# A nanobody against an Imm26 family immunity protein

The target is an Imm26 family immunity protein from Alphaproteobacteria.

Target sequence: MGIKVSVGDVFLLPLDANKWTIGQLVSEWESELYVCVFDKMVETNVIDVRELDFLNLALLALTLDAKIFHGSGPIIGNYTGNISAIPQPAFKVRQSGVIYIESRDRSLTRIATQTELEVLRNRTISSPAVVEKAAQSYFGFRDWSPSFDKFSSEYAYRTCNFLHTKH

Starting nanobody, numbered sequentially: QVQLQESGGGLVQPGGSLRLSCAASGTSISYINIGWYRQAPGKERELVASITLSGNINYAESVEGRFTISRDNVKNTLYLQMNSLKPEDTAMYYCRDIKHGSWGQGTQVTVSS

Backbone model:
């Protein structure tokens, strides 16, 4: 049974016994969620969400319905003050033999330029379990897999202005 | 492509102290998440302490209060100060770039009377 989520919802992701990191829903498109994970480890589930204005990003991910995160860490608040500062990536998509660039939420699209094609990746949606494992790896509780490289914020920063992407 | 070299291990009596060093080359340790791991004979490797880019530090419960992780970005070196050592701290100790983590040869710490 799905729990409705809203942009700005803040949730905990488990790292280890009594240790969590902080995640946030940045934007959504139908069932596709764009979430961030902060470079902050906490040992309590009482968090002042306004602290998010000051935290660095650890990971950025496209994922599915956040209800799976509720089983691992509940929604603990909502905050939108930081959302505009979080970069939202663009992706390439092929339609009828032509390669387009599209915004994170698919609201903007055009034919990709050659320069953009050198950078752009296909859209990849990862399960909440994979995002949780990547967070555990970021903080050293699990070995890093090369498949987690896609969650680096560098790509989002590199492509977020190609379409003037909004969150 | 960071290269990491551990040193500072040795034989010490229970209650004693050691400081392990991890010299880095190839990139600055300020750009990686880095940590200390250990492996005792017959056991799996375990995280001992880690520090992220933003300075978030974590310790295993077994060492909290006794061990201190630190880094010196000028010397490009990670340290583990180990105090109040116990026989169960006996292990091969490794420093590791958490994201790119190949394992080096490590440095042996042996705590016995």
């Amino acid at each position: 049974m799905g729990i409705k989520v809203s942009v700005g919802d803040v949730f905990l992701l488990p790292l280890d016994a009594n240790k969590w990191t902080i995640g946030q829903l940045v934007s959504e498109w139908e069932s596709e969620l764009y979430v961030c994970v902060f470079d902050k480890m906490v040992e309590t589930n009482v968090i002042d969400v306004r602290e998010l204005d000051f935290l660095n990003l650890a990971l950025l991910a496209l994922t599915l319905d956040a209800k799976i995160f509720h089983g691992s860490g509940p929604i603990i608040g909502n905050y939108t003050g930081n959302i505009s500062a979080i970069p939202q990536p663009a992706f390439k998509v092929r339609q009828s033999g032509v390669i387009y660039i599209e915004s994170r939420d698919r609201s903007l699209t055009r034919i990709a330029t050659q320069t953009e094609l050198e950078v752009l990746r296909n859209r990849t949606i990862s399960s909440p379990a994979v995002v949780e494992k990547a967070a555990q790896s970021y903080f050293g509780f699990r070995d890093w897999s090369p498949s987690f490289d896609k969650f680096s914020s560098e790509y989002a920063y590199r492509t977020c202005n190609f379409l003037h992407t909004k969150h | 492509q960071v290269q990491l070299q551990e040193s500072g291990g040795g034989l010490v009596q229970p209650g004693g102290s050691l400081r392990l060093s991890c010299a880095a080359s190839g990139t600055s340790i300020s750009y990686i998440n880095i940590g200390w791991y250990r492996q005792a004979p017959g056991k799996e490797r375990e995280l001992v302490a880690s520090i992220t880019l933003s300075g978030n530090i974590n310790y295993a419960e077994s060492v909290e209060g006794r061990f201190t992780i630190s880094r010196d970005n000028v010397k490009n070196t990670l340290y583990l100060q180990m105090n109040s050592l116990k026989p169960e701290d006996t292990a091969m100790y490794y420093c590791r770039d958490i994201k790119h983590g190949s394992w080096g040869q490590g440095t042996q710490v042996t705590v016995s009377s």

All structures and binding outcomes here are computed predictions, not measurements.

## 1. Binder position 96

Owing to asparagine in place of Arg96, in CDR3, the modelled complex stays about as strong as before. The salt bridge to target Asp143 disappears, along with framework contacts to target Gly140 and Phe141. A new hydrogen bond from binder His100 to target Asp149 may compensate. The starting design remains the baseline.

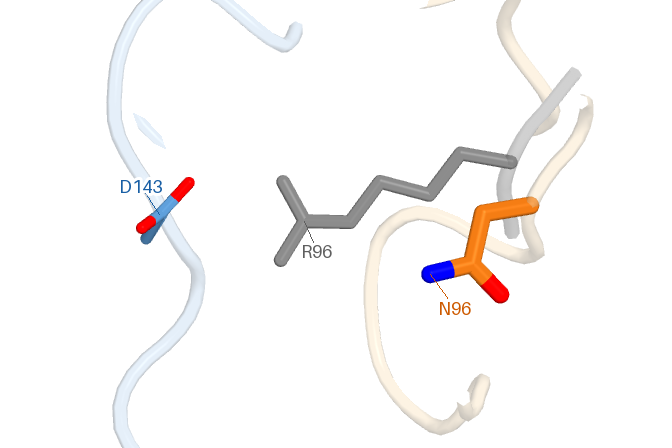
Asparagine (orange) in place of Arg96 (gray), with target Asp143 (blue). Dashes in these pictures mark polar contacts in a single prediction; a bond that most other predictions lack is treated as absent in the text.

## 2. Binder position 59

If proline is engineered in place of Tyr59, in CDR2, the target is predicted to find a looser partner. Tyr59 hydrogen-bonds through its backbone to target Lys19, whereas the mutant has no reliable docking. Proline's ring may distort that backbone.

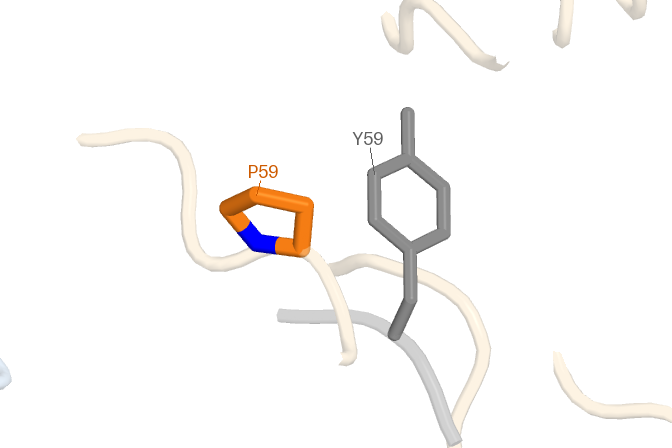
Proline in place of Tyr59, with no target residue near enough to draw.

## 3. Binder position 58

The mutant with aspartate in place of Asn58, in CDR2, is predicted to be affinity-lowering. Asparagine hydrogen-bonds to target Lys19 and rests against Met41 and Phe141. Aspartate could pair with the lysine, yet no credible complex emerges, perhaps because the nonpolar neighbours disfavor a charge.

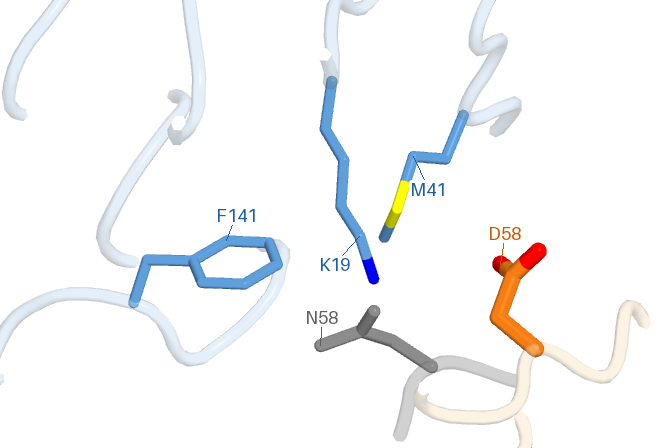
Aspartate in place of Asn58, with target Lys19, Met41 and Phe141.

## 4. Binder position 54

Owing to phenylalanine in place of Ser54, in CDR2, the modelled complex strengthens. Serine's hydrogen bond to target Asp39 gives way to packing against target Asp39 and Asn56. The broad ring presumably gains more by covering this surface than the hydroxyl supplied. This mutant becomes the baseline.

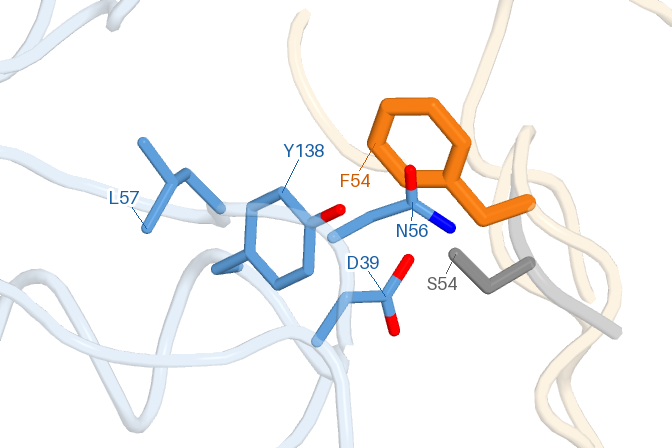
Phenylalanine in place of Ser54, with target Asp39, Asn56, Leu57 and Tyr138.

## 5. Binder positions 99 and 101

If CDR3 receives methionine in place of Lys99 and asparagine in place of Gly101, the target is predicted to find a much tighter partner. Methionine keeps lysine's contact with target Trp144 and adds Tyr138, as suits a flexible, nonpolar chain among aromatic rings. Asparagine hydrogen-bonds to the Trp144 backbone, where glycine made no lasting contact. Their separate shares are unknown, and both enter the baseline.

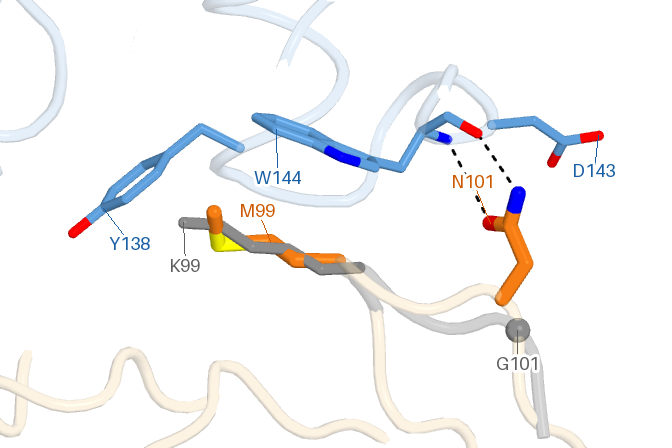
Methionine and asparagine in place of Lys99 and Gly101, with target Tyr138, Asp143 and Trp144.

## 6. Binder position 101

The mutant with lysine in place of Asn101 is predicted to be strongly affinity-lowering. Lysine lies against target Trp144 but loses the hydrogen bond to its backbone, which suggests that the short amide's placement matters. New packing between binder Asn58 and target Lys19 does not make up the loss.

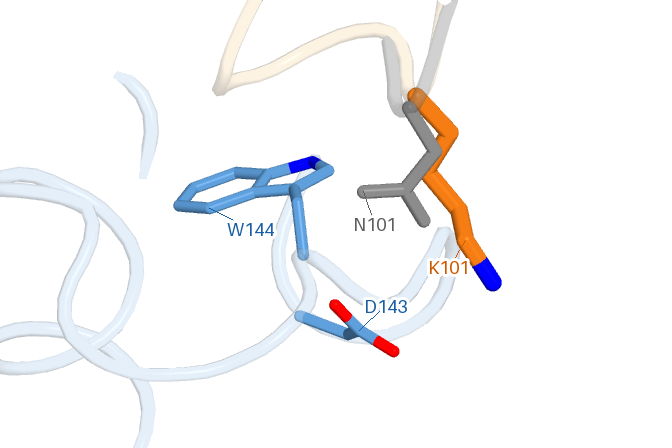
Lysine in place of Asn101, with target Asp143 and Trp144.

## 7. Binder position 58

Owing to arginine in place of Asn58, the modelled complex weakens sharply. No dependable arrangement replaces asparagine's contacts with target Lys19 and Met41. Arginine's bulk and repulsion from the lysine are plausible causes, though aspartate's result suggests that neither charge suits this site.

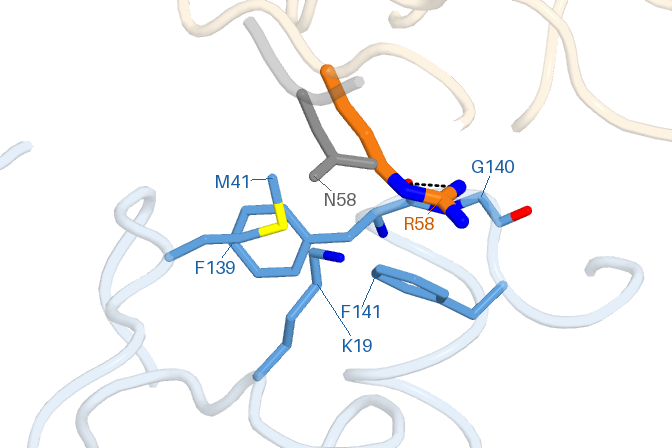
Arginine in place of Asn58, with target Lys19, Met41, Phe139, Gly140 and Phe141.

## 8. Binder position 98

If aspartate is engineered in place of Ile98, in CDR3, the target is predicted to find a much looser partner. Isoleucine sits against target Gly140, while the mutant cannot be placed with confidence. A carboxylate there would probably shed water without gaining a charged partner.

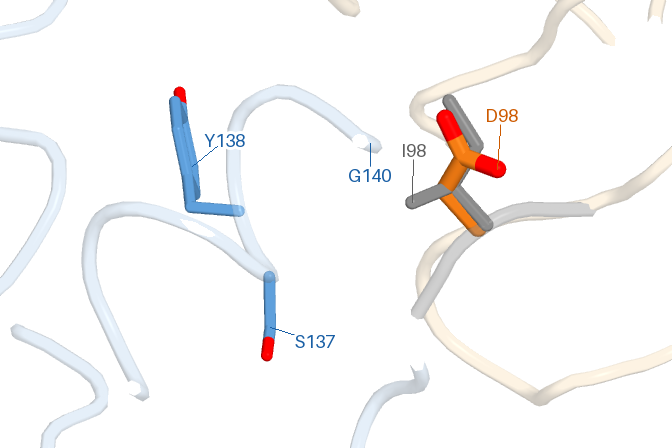
Aspartate in place of Ile98, overlaid on the baseline pose, with target Ser137, Tyr138 and Gly140.

## 9. Binder position 54

The mutant with valine in place of Phe54 is predicted to be strongly affinity-lowering. The ring covered target Asp39 and Asn56, and without it the docking becomes uncertain. Valine offers neither phenylalanine's reach nor serine's hydrogen bond, so nonpolar character alone seems insufficient.

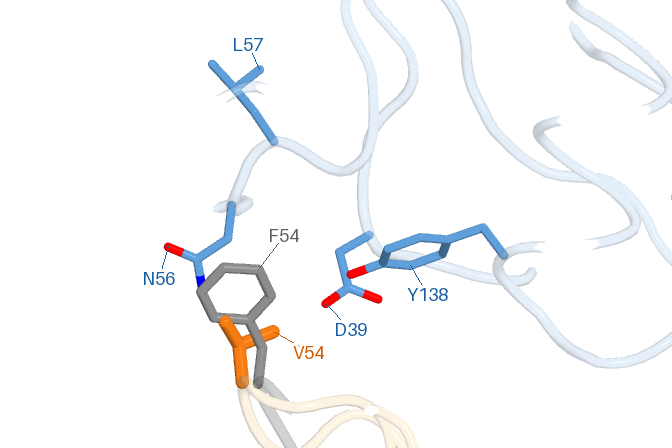
Valine in place of Phe54, with target Asp39, Asn56, Leu57 and Tyr138.

## 10. Binder positions 53 and 98

Owing to aspartate in place of Leu53, in CDR2, and leucine in place of Ile98, the modelled complex weakens greatly. The original residues touch target Tyr138 and Gly140, respectively, and the mutant finds no convincing fit. Charge beside the aromatic ring or altered branching beside the glycine could be responsible.

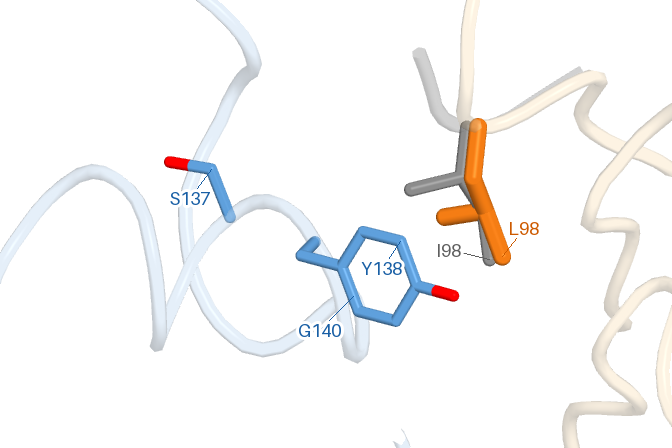
Leucine in place of Ile98, overlaid on the baseline pose, with target Ser137, Tyr138 and Gly140.

## 11. Binder position 52

If histidine is engineered in place of Thr52, in CDR2, the target is predicted to find a far looser partner. Threonine hydrogen-bonds to target Asp39 while nestling against Asp39, Tyr138 and Phe139. The mutant yields no trustworthy complex, probably because its ring is too large for this niche.

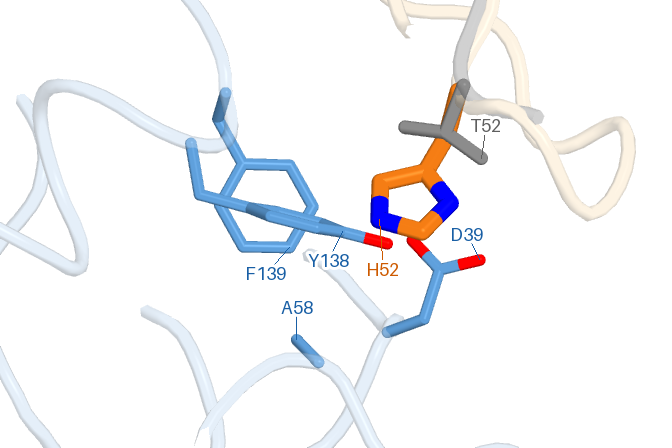
Histidine in place of Thr52, overlaid on the baseline pose, with target Asp39, Ala58, Tyr138 and Phe139.

## 12. Binder position 56

The mutant with threonine in place of the binder's Asn56, in CDR2, is predicted to be affinity-enhancing. In the baseline, asparagine hydrogen-bonds only to the backbone of target Asp39, whereas threonine also engages its side chain. Binder Ser50 regains a hydrogen bond to the backbone of target Phe139, hinting that the loop seats better. Thr56 joins the baseline.

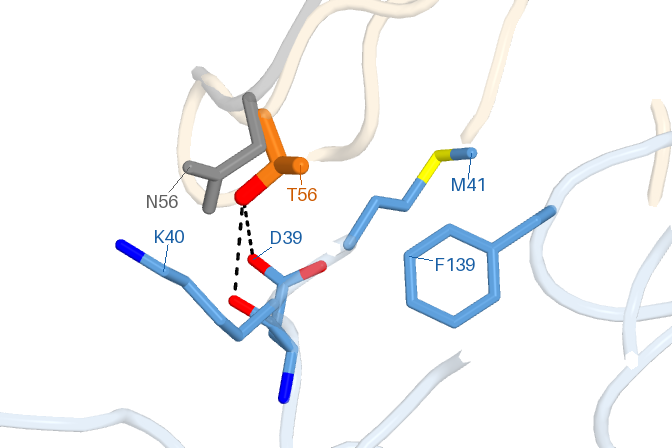
Threonine in place of binder Asn56, with target Asp39, Lys40, Met41 and Phe139.

## 13. Binder positions 33 and 96

Owing to phenylalanine in place of Asn33, in CDR1, and asparagine in place of Arg96, the modelled complex weakens severely. Asn33 touches target Tyr138 and hydrogen-bonds to its backbone, while Arg96 pairs with target Asp143. The mutant has no reliable docking. Because Asn96 was tolerated in the starting design, suspicion falls on Phe33, whose bulky ring cannot form that hydrogen bond, but it is not tested alone.

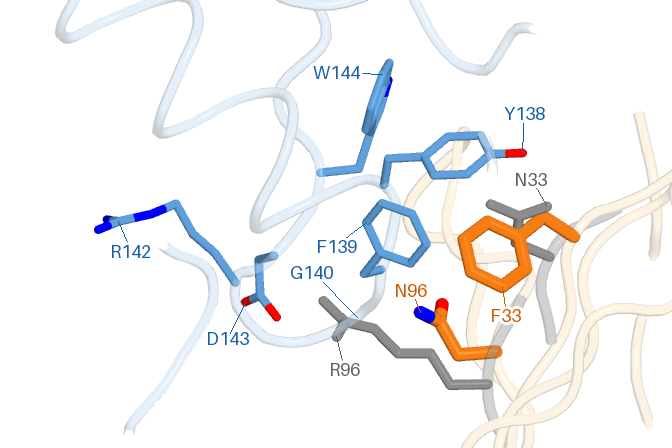
Phenylalanine and asparagine in place of Asn33 and Arg96, with target Tyr138, Phe139, Gly140, Arg142, Asp143 and Trp144.

## 14. Binder positions 58 and 101

If the binder receives histidine in place of Asn58 and phenylalanine in place of Asn101, the target is predicted to find a looser partner. Histidine packs against target Lys19, Met41 and Phe141 without asparagine's hydrogen bond. Phenylalanine leaves target Trp144 for Ser145 and Pro146. Binder Tyr59 and Met99 also lose their backbone hydrogen bonds. The added packing seems a poor exchange, though neither mutation can be singled out.

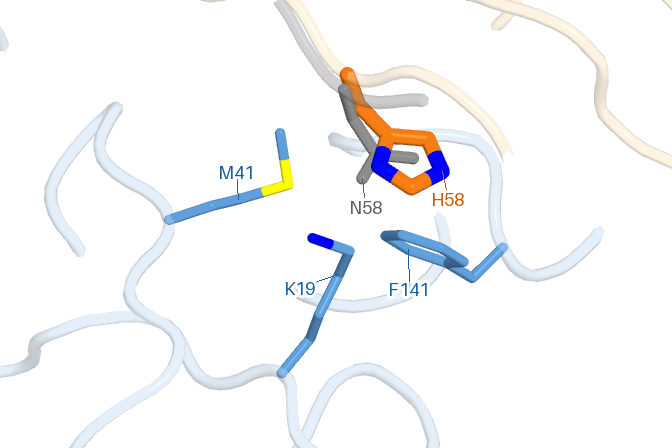
Histidine in place of Asn58, with target Lys19, Met41 and Phe141.

## 15. Binder position 99

The mutant with proline in place of Met99 is predicted to be strongly affinity-lowering. Methionine contacts target Tyr138 and Trp144 and hydrogen-bonds to the latter through its own backbone. Proline only grazes Trp144, probably because it is short and constrains the loop.

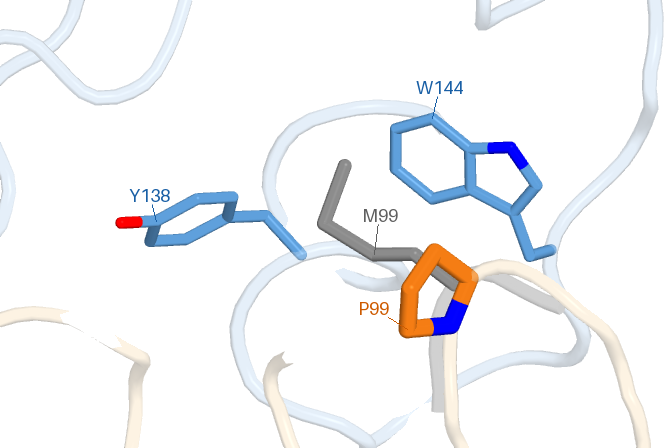
Proline in place of Met99, with target Tyr138 and Trp144.

## 16. Binder position 58

Owing to methionine in place of Asn58, the modelled complex keeps roughly its strength. Methionine settles among target Leu15, Met41, Phe139 and Phe141. Hydrogen bonds from binder positions 58 and 59 to target Lys19 vanish, while binder Glu64 forms a salt bridge with it. Gains and losses appear to balance, and the baseline keeps Asn58.

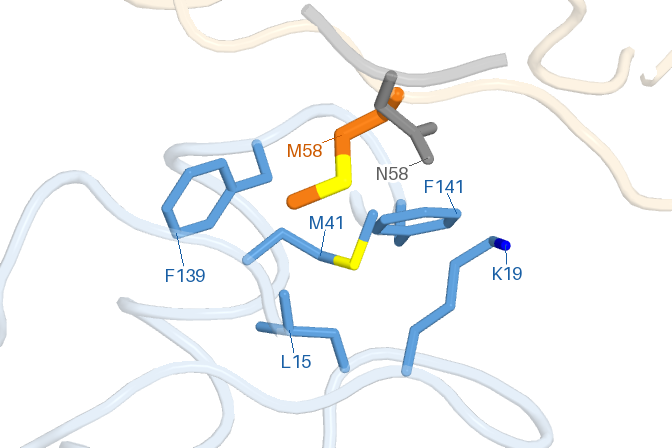
Methionine in place of Asn58, with target Leu15, Lys19, Met41, Phe139 and Phe141.

## 17. Binder position 52

If isoleucine is engineered in place of Thr52, the target is predicted to find a much looser partner. Isoleucine shares threonine's branching but is larger and cannot hydrogen-bond to target Asp39, and no credible complex results. Taken with histidine, this suggests that the site needs a small hydroxyl-bearing residue.

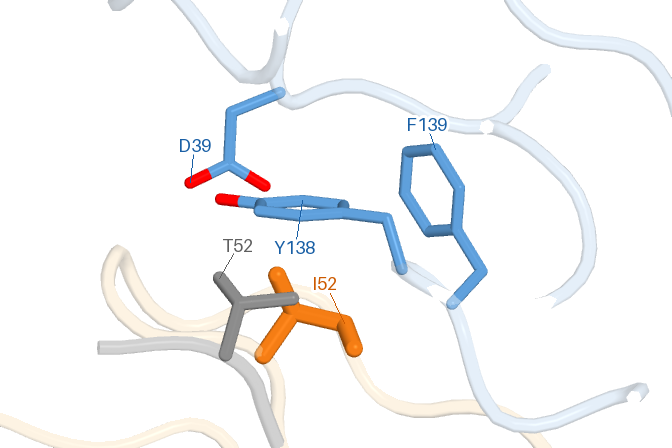
Isoleucine in place of Thr52, with target Asp39, Tyr138 and Phe139.

## 18. Binder positions 56 and 99

The mutant with asparagine in place of Thr56 and valine in place of Met99 is predicted to be strongly affinity-lowering. Asparagine retains the hydrogen bonds to target Asp39, but binder Ser50 loses its bond to target Phe139. Valine still touches target Trp144, yet gives up the backbone bond to it and the contact with Tyr138. Asparagine already fared worse than threonine here, and valine's short reach probably adds to the loss.

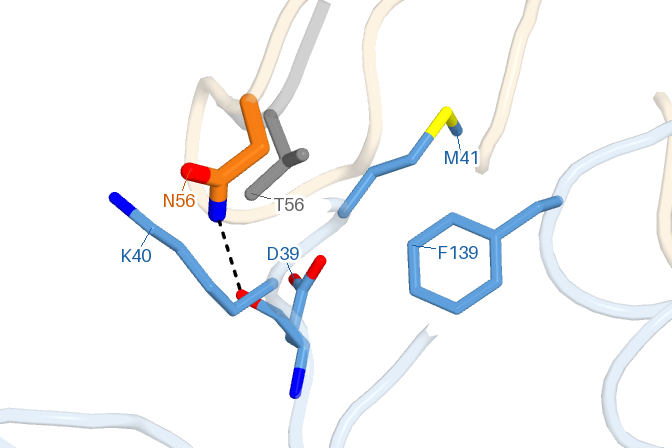
Asparagine in place of Thr56, with target Asp39, Lys40, Met41 and Phe139.

## What the target wants

The best design is mutant 12, which carries Phe54, Thr56, Met99 and Asn101 and is predicted to bind far better than the start.

Final sequence: QVQLQESGGGLVQPGGSLRLSCAASGTSISYINIGWYRQAPGKERELVASITLFGTINYAESVEGRFTISRDNVKNTLYLQMNSLKPEDTAMYYCRDIMHNSWGQGTQVTVSS

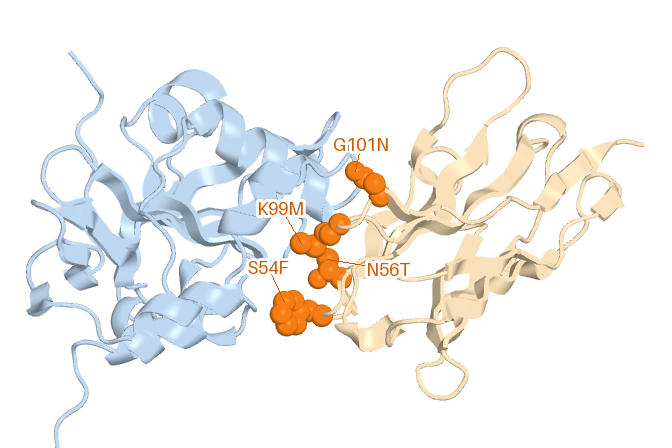
The final complex, with the target pale blue, the binder pale orange and the mutated side chains as orange spheres.

Around target Asp39, the predictions favor compact hydrogen-bonding threonines at binder positions 52 and 56 and a broad aromatic ring at 54. Around target Tyr138 and Trp144, they favor a long, nonpolar residue at 99 and a short amide at 101. Binder Asn33, Tyr37 and Ser50 hydrogen-bond to the target backbone from Tyr138 to Gly140, while Leu53 and Ile98 supply nonpolar packing alongside. Position 58 accepts neutral asparagine or methionine, and the Arg96 salt bridge appears dispensable, at least in the starting design.

The predictions disfavor either charge at 58, aspartate at 98, lysine at 101, larger residues at 52, valine at 54 and proline at 59 or 99.